Student: What is the target, and where does the binder sit on it?

Tutor: It is the type IV pilus assembly protein PilZ from Marinobacter. A helical minibinder of 68 residues lies across several of its strands and the neighboring loops. Every structure and binding effect here is computed, not measured.

Student: Here is the target sequence: MGKATSFQTTHARRVNMKPLAAKPNLRNQQRVDVSTDITIEKPDGCCLTCQVSNLSRSGVMLSCDQDTVKQLVPGLKTPAPGHWIEVKTRFSVPVIANQPVTVLADGNIVHMRRIARDEFQIGIQFCEFEGNGFDYVDRYVAKLLSDARNPSSEAH

And here is the starting binder, our first parent sequence: SEEDREFSQEKFDLMFDIRPLVEKEGATKDQVKAHVREFAADVAKDHPNVARRLLAEGLEFVDEYFAQ

A model of the two together, with the target as the first chain:
């Protein structure tokens, strides 16, 4: 689990760009391992802070304990098509010279899976970003993918 | 386990592909299943056991999607 919180993480280098020819949007989910916090706002206004395990320009995977997942996913039932769980997300990305910007994005919880005794993964697909949020996430993911190809992040 | 974590990630990625194929592009059930098979074949290059699980669960999920 040792998800490093720095941009020198041992896991950021596991993601490669593998463009798929001839298929729209297929396998264009290039993601980076990151360890950072995200705030999830439920429709009733209640907020939870969760740990991100990876990020792409289209979605985020969270690592949550059971108490947190019970609050996000009522009854621990994976959401079904047409009945996704709507959330608002807020997180920071260091877009320019390690100057973090806040990203606000609406999304859906579309994936929930238990992966250990007290560890669940929650997958959120982004639907809409406020302002320039998509561009910020896209740039950040691209930067981390580029850094993974050059593992010496001490030069930064 | 590590395999469970990898499976979870790949299923989430597959979900991201499936939703727009069905909801925006109007793909048929057979077309979506063909995509699931191709996705799993690509996963199998690095994670063959994960790919087998993903194929089985992915095809089952497509059936559920079209039952809505």
């Amino acid at each position: 689990m040792g998800k490093a919180t720095s941009f020198q993480t041992t896991h950021a280098r596991r993601v490669n760009m593998k463009p798929l020819a001839a298929k729209p949007n297929l396998r264009n989910q290039q993601r980076v391992d990151v360890s950072t916090d995200i705030t999830i706002e439920k429709p009733d206004g209640c907020c939870l802070t969760c740990q991100v395990s990876n990020l792409s320009r289209s979605g985020v995977m969270l690592s949550c304990d059971q108490d947190t997942v019970k609050q996000l996913v009522p009854g621990l039932k994976t959401p079904a098509p047409g009945h996704w769980i709507e959330v608002k997300t807020r997180f920071s990305v260091p877009v320019i010279a390690n100057q973090p910007v806040t990203v606000l994005a609406d999304g859906n919880i579309v994936h929930m899976r238990r992966i250990a005794r007290d560890e669940f993964q929650i997958g959120i697909q982004f639907c809409e970003f406020e302002g320039n949020g998509f561009d910020y996430v896209d740039r950040y993911v691209a930067k981390l993918l580029s850094d993974a190809r050059n593992p010496s992040s001490e030069a930064h | 386990s590590e395999e469970d974590r990898e499976f979870s990630q790949e299923k989430f990625d597959l979900m991201f592909d499936i939703r727009p194929l069905v909801e925006k592009e109007g793909a048929t059930k057979d077309q979506v299943k063909a995509h699931v098979r191709e996705f799993a074949a690509d996963v199998a290059k690095d994670h063959p056991n994960v790919a087998r699980r993903l194929l089985a669960e992915g095809l089952e999920f497509v059936d559920e999607y079209f039952a809505q």

Binder Gln9 rests against target Arg31 and hydrogen-bonds to Asn54. I only have budget for mutants that improve binding. Does glutamine 9 to aspartate qualify?

Tutor: It doesn't; predicted binding goes down sharply. No reliable pose emerges, so the cause is uncertain, but aspartate may be too short to replace glutamine's contacts.

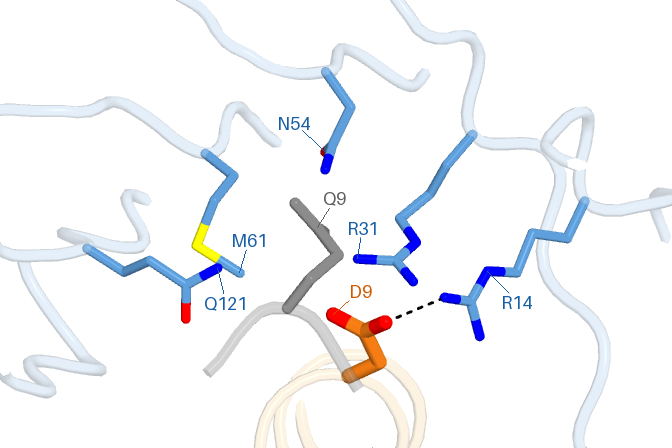
Glutamine 9 to aspartate, with the old side chain gray, the new one orange, and target residues including Arg31 and Asn54 blue. In every panel, a dashed line is a polar contact in that particular model; the discussion ignores those that don't recur across predictions.

Student: Should I expect glutamine 9 to glutamate, beside the same target residues, to boost binding?

Tutor: No, expect a decline. Glutamate keeps both contacts and also touches target Met61, but its negative charge lies near target Asp33. That repulsion probably outweighs any gain.

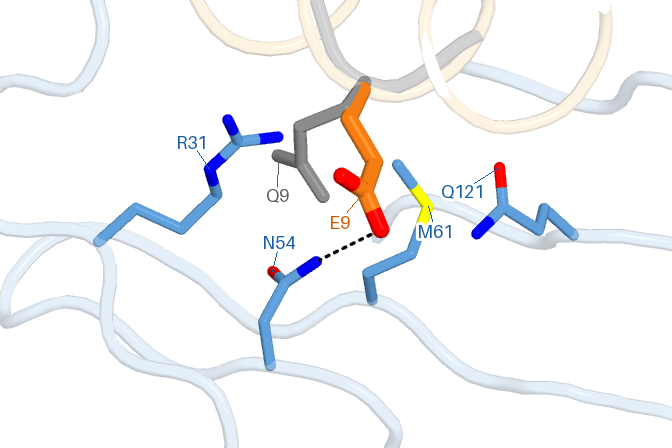
Glutamine 9 to glutamate, with target Arg31, Asn54 and Met61.

Student: Binder Ser8 hydrogen-bonds to target His111 and Gln121 and touches Arg113, while binder Asp46 has no steady partner. In which direction do serine 8 to tyrosine and aspartate 46 to tryptophan together push binding?

Tutor: Steeply downward in the prediction, leaving no dependable pose. Tyrosine may overcrowd serine's small site, though the two substitutions cannot be separated.

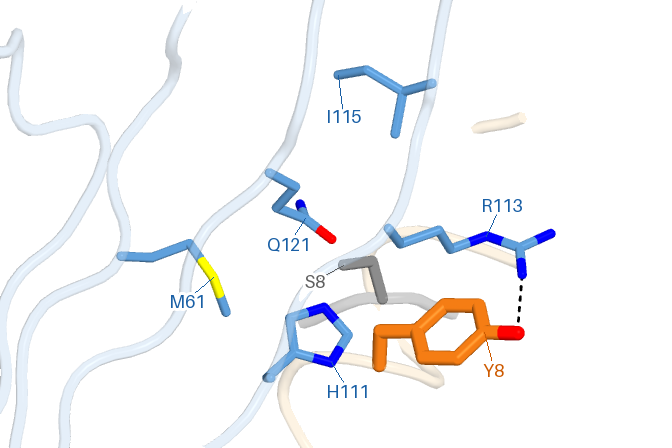
Serine 8 to tyrosine, with target His111, Arg113 and Gln121.

Student: Binder Arg19 lies against target Trp84 and Val110 and hydrogen-bonds to Gln125. Does arginine 19 to leucine, paired with serine 8 to tryptophan, qualify for my budget?

Tutor: It doesn't; predicted binding falls a long way, and the binder cannot be placed with confidence. Bulk at position 8 is again a suspect, but this mutant alone cannot assign blame.

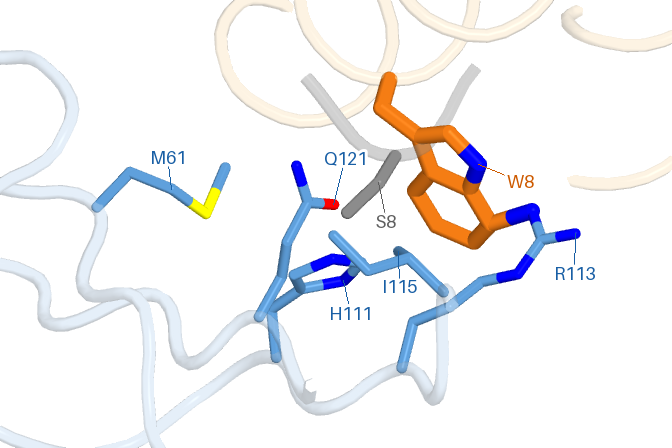
Serine 8 to tryptophan, with target His111, Arg113 and Gln121.

Student: Should I expect arginine 19 to leucine alone to boost binding?

Tutor: No, expect about the same binding. Leucine gives up the hydrogen bond but still meets target Trp84 and Val110, which apparently suffices. That points to tryptophan at position 8 as the main problem in the pair.

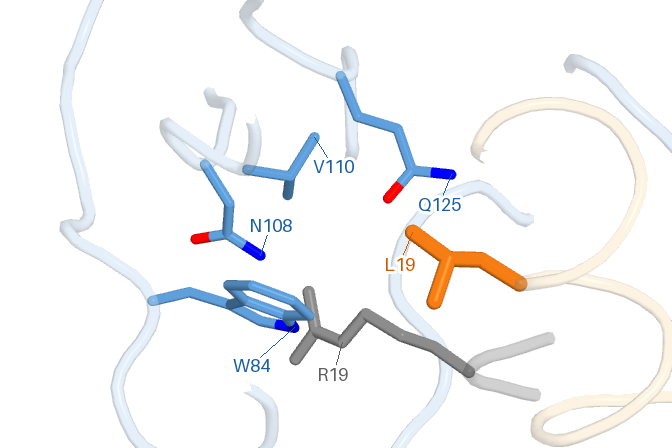
Arginine 19 to leucine, with target Trp84, Val110 and Gln125.

Student: Binder Met15 also touches target Trp84 and Val110, and its backbone hydrogen-bonds to Gln125. In which direction does methionine 15 to isoleucine push binding?

Tutor: Upward, by the prediction, so Ile15 enters the parent sequence. Of those contacts it keeps only Val110, while binder Arg19 now leans on target Gln125. A stiffer, branched side chain may fit more neatly, but the contacts don't clearly explain the gain.

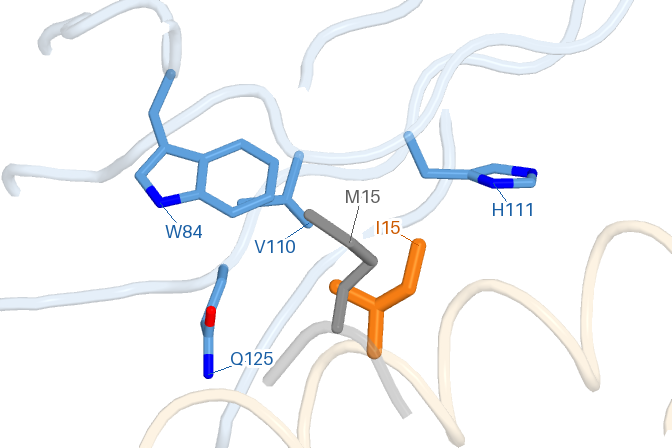
Methionine 15 to isoleucine, with target Trp84, Val110 and Gln125.

Student: Binder Arg5 touches target Ile115 and forms a salt bridge with Glu119; binder Gln31 has no lasting contact. Does arginine 5 to tryptophan with glutamine 31 to isoleucine earn a place in my budget?

Tutor: It doesn't; computed binding drops heavily, with no trustworthy pose. The large ring may fit poorly, but either substitution could be responsible.

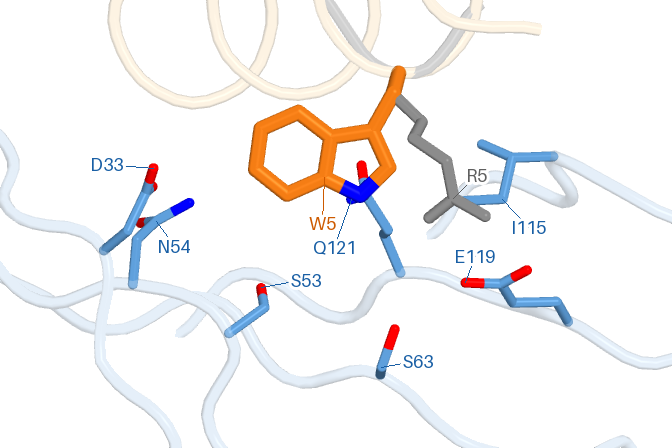
Arginine 5 to tryptophan, laid onto the parent's pose, with target Ile115 and Glu119.

Student: Back to binder Gln9, beside target Arg31 and Asn54. Should I expect glutamine 9 to leucine to boost binding?

Tutor: No, a decline is predicted. Leucine nestles against target Arg31, Asn54 and Met61, but its side chain cannot hydrogen-bond. Taken with the acidic mutants, this suggests the position suits something both polar and uncharged.

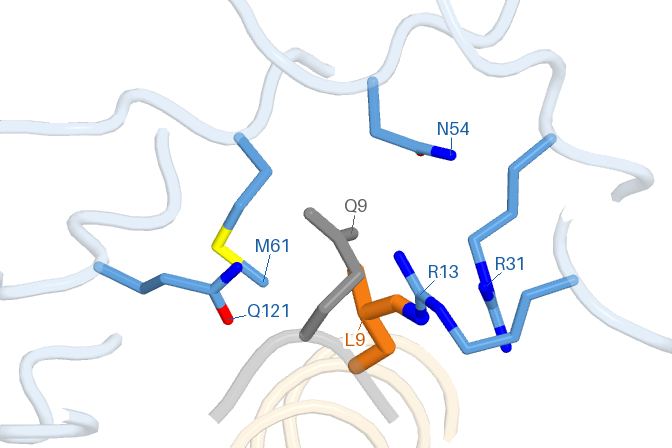
Glutamine 9 to leucine, with target Arg31, Asn54 and Met61.

Student: Tyr65, on the binder's third helix, sits against target Pro81 and Trp84. In which direction does tyrosine 65 to arginine push binding?

Tutor: Far downward, as modelled. Arginine keeps Pro81 but loses Trp84. A flexible, charged chain probably covers these target rings less well than a flat aromatic one.

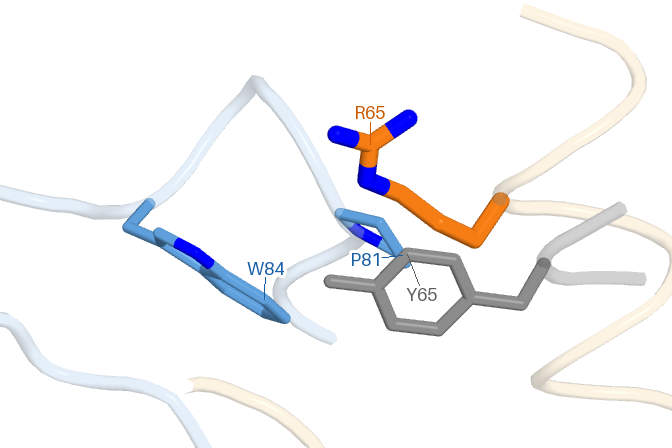
Tyrosine 65 to arginine, with target Pro81 and Trp84.

Student: Binder Phe7 leans on target Arg113, next to Ser8 and its hydrogen bonds. Does phenylalanine 7 to glutamine with serine 8 to asparagine qualify for my budget?

Tutor: It doesn't; predicted binding goes down greatly, and the pose is uncertain. Even asparagine may be too large at position 8, although losing the neighboring ring could also matter.

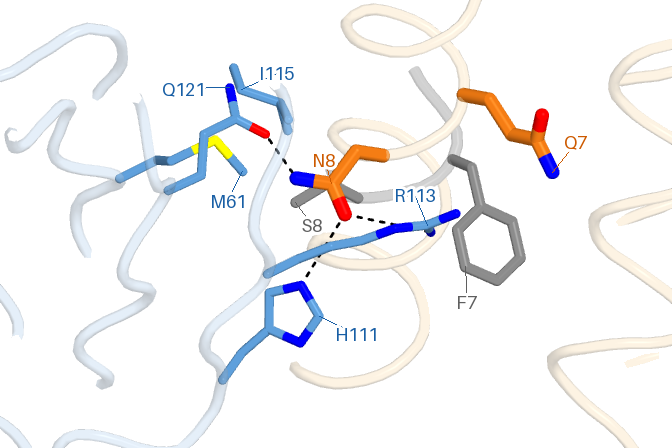
Phenylalanine 7 to glutamine and serine 8 to asparagine, with target His111, Arg113 and Gln121.

Student: At the same positions, should I expect a boost from phenylalanine 7 to glutamate with serine 8 to threonine?

Tutor: No, expect a steep decline, again without a reliable pose. Threonine retains a hydroxyl, but its extra methyl may crowd the site. The glutamate's share of the loss is unknown.

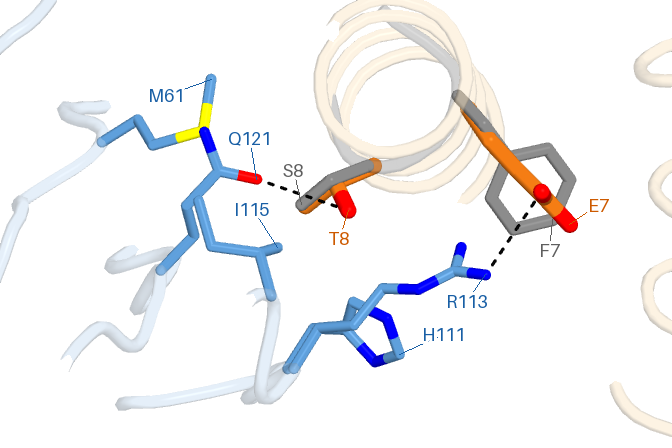
Phenylalanine 7 to glutamate and serine 8 to threonine, with target His111, Arg113 and Gln121.

Student: Binder Val43 only grazes target Arg27, and binder Arg53 sits near the similarly charged target Arg113. In which direction do valine 43 to tryptophan and arginine 53 to isoleucine push binding?

Tutor: Downward, in the prediction. Neither new residue holds a target contact. The binder shifts, its Glu10 loses a salt bridge to target Arg27, and its Arg19 leaves target Trp84 and Asn108. Those losses may outweigh any relief from repulsion.

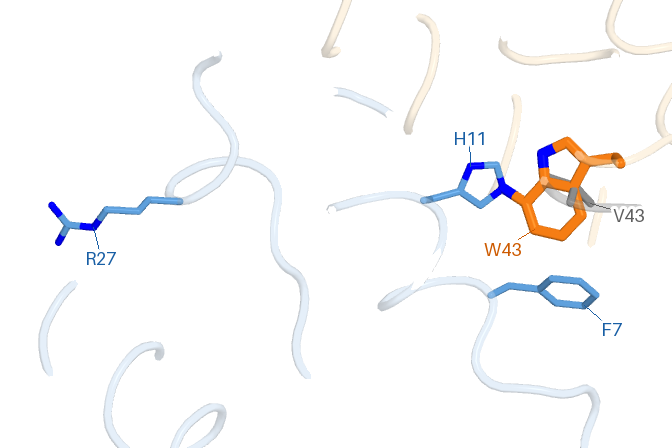
Valine 43 to tryptophan, with target Phe7, His11 and Arg27.

Student: Binder Phe16 lies against target Gln29, Ser58 and Gln125. Does phenylalanine 16 to arginine qualify for my budget?

Tutor: It qualifies; predicted binding goes up greatly, and Arg16 joins Ile15 in the parent sequence. The pose shifts, and arginine keeps those neighbors while hydrogen-bonding to target Gln29, Ser56 and Ser58. This polar patch probably prefers a long hydrogen-bond donor to a ring that merely covers it.

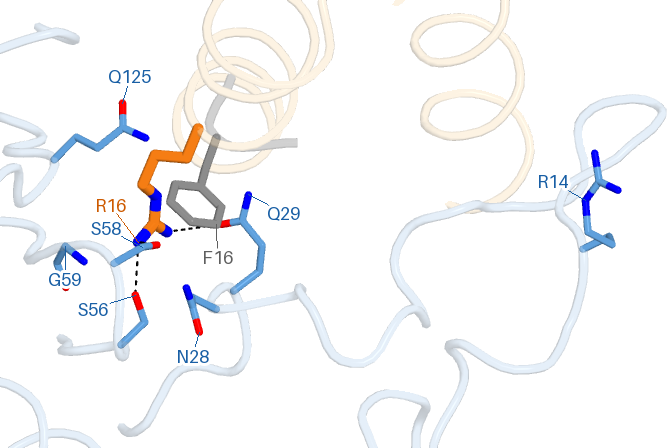
Phenylalanine 16 to arginine, with target Gln29, Ser56 and Ser58.

Student: Returning to binder Tyr65, against target Pro81 and Trp84, in which direction does tyrosine 65 to lysine push binding?

Tutor: Strongly downward, as computed. Lysine finds no steady partner, the binder moves, and its Gln9 loses target Arg31 and Asn54. As with arginine, a charged chain seems a poor replacement for this ring.

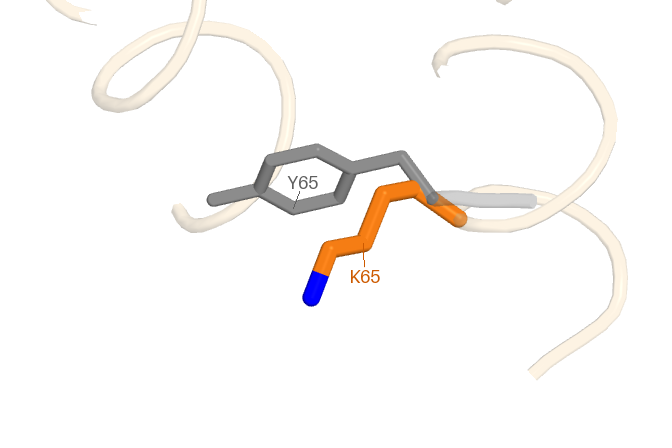
Tyrosine 65 to lysine, with the old binder laid onto the new pose and no target residue close enough to draw.

Student: Binder Asp4 just brushes target Ile115. Should I expect aspartate 4 to leucine to boost binding?

Tutor: No, expect essentially no change. Leucine makes fuller contact with Ile115, but perhaps this spot near the helix end is too peripheral to matter.

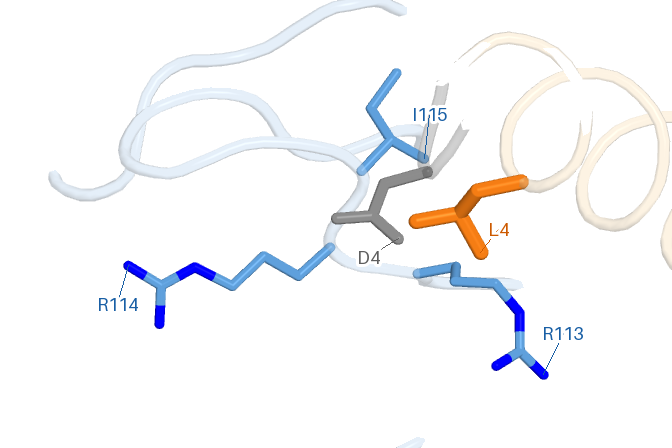
Aspartate 4 to leucine, with target Arg113, Arg114 and Ile115.

Student: Binder Phe7 touches target Arg113, while binder Glu25 has no regular partner. Does phenylalanine 7 to leucine with glutamate 25 to leucine merit my budget?

Tutor: It does; predicted binding goes up, and both enter the parent sequence. Leu7 keeps target Arg113, and Leu25 reaches target Lys23. The pose adjusts, and binder Arg19 trades target Trp84 and Asn108 for a hydrogen bond to the Phe126 backbone. The leucines may suit the hydrocarbon stems of arginine and lysine, but neither can be credited alone.

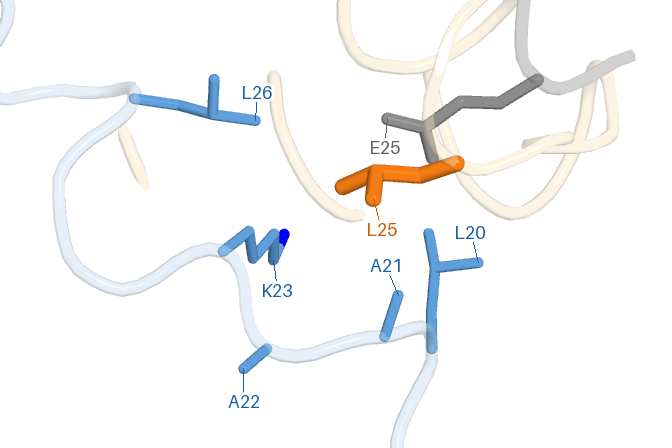
Glutamate 25 to leucine, with target Leu20, Lys23 and Leu26.

Student: Binder Asp4 now rests on target Ile115. In which direction does aspartate 4 to glutamate push binding?

Tutor: Nowhere; predicted binding stays about where it is. Glutamate keeps Ile115 and adds a salt bridge to target Arg113, but the pose shifts and binder Phe39 and Asp42 lose target Arg27. The gains and losses may cancel.

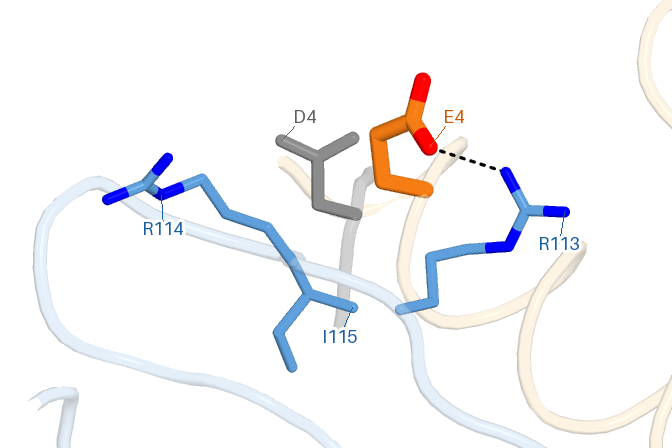
Aspartate 4 to glutamate, with target Arg113 and Ile115.

Student: Binder Arg5 still touches target Ile115 and pairs with Glu119. Does arginine 5 to leucine qualify for my budget?

Tutor: It doesn't; computed binding is flat, so the parent sequence stands. Leucine keeps Ile115 without the salt bridge, which seems dispensable here, though contacts elsewhere also change and may compensate.

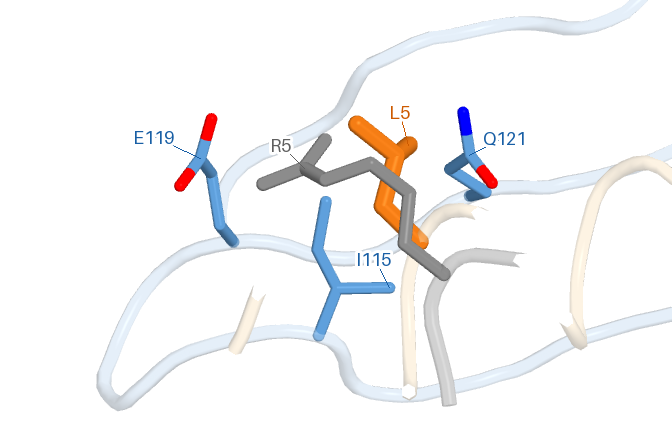
Arginine 5 to leucine, with target Ile115 and Glu119.

Student: Which design comes out best overall?

Tutor: The one combining methionine 15 to isoleucine, phenylalanine 16 to arginine, phenylalanine 7 to leucine and glutamate 25 to leucine. It is predicted to bind far better than the start, with a confidently modelled interface. Its sequence is: SEEDRELSQEKFDLIRDIRPLVEKLGATKDQVKAHVREFAADVAKDHPNVARRLLAEGLEFVDEYFAQ

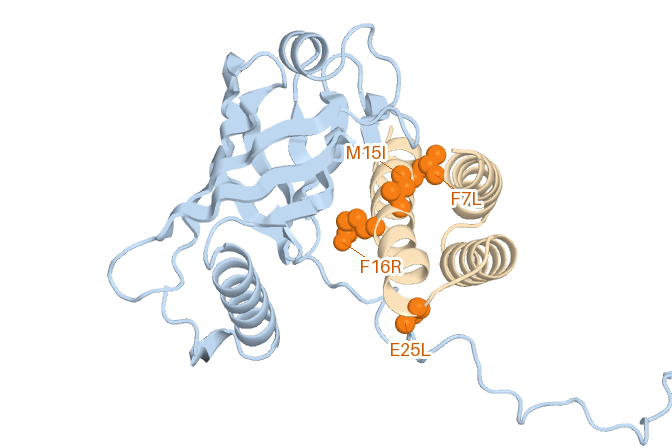
The whole final complex, with the target pale blue, the binder pale orange and side chains that differ from the start as orange spheres.

Student: So what does this target want from a binder?

Tutor: The predictions favor a first helix that matches nonpolar and polar patches in turn. Binder Phe12, never varied here, sits among target Val60, Met61, Val110 and Ile124, with isoleucine preferred over methionine nearby at position 15. Around them, the favored side chains form hydrogen bonds: a small serine at 8, a neutral glutamine at 9, and an arginine at 16 reaching target Ser56 and Ser58. Leucines at 7 and 25 are favored as a pair, and the third helix does best with aromatic Tyr65 against target Pro81.

The predictions disfavor acids or leucine at binder position 9 and positive chains at 65. Every mutant that enlarges Ser8 also fares badly, though each carries a second substitution. Positions 4, 5 and 19 tolerate leucine without benefit, so an added contact or a greasier side chain need not improve predicted binding.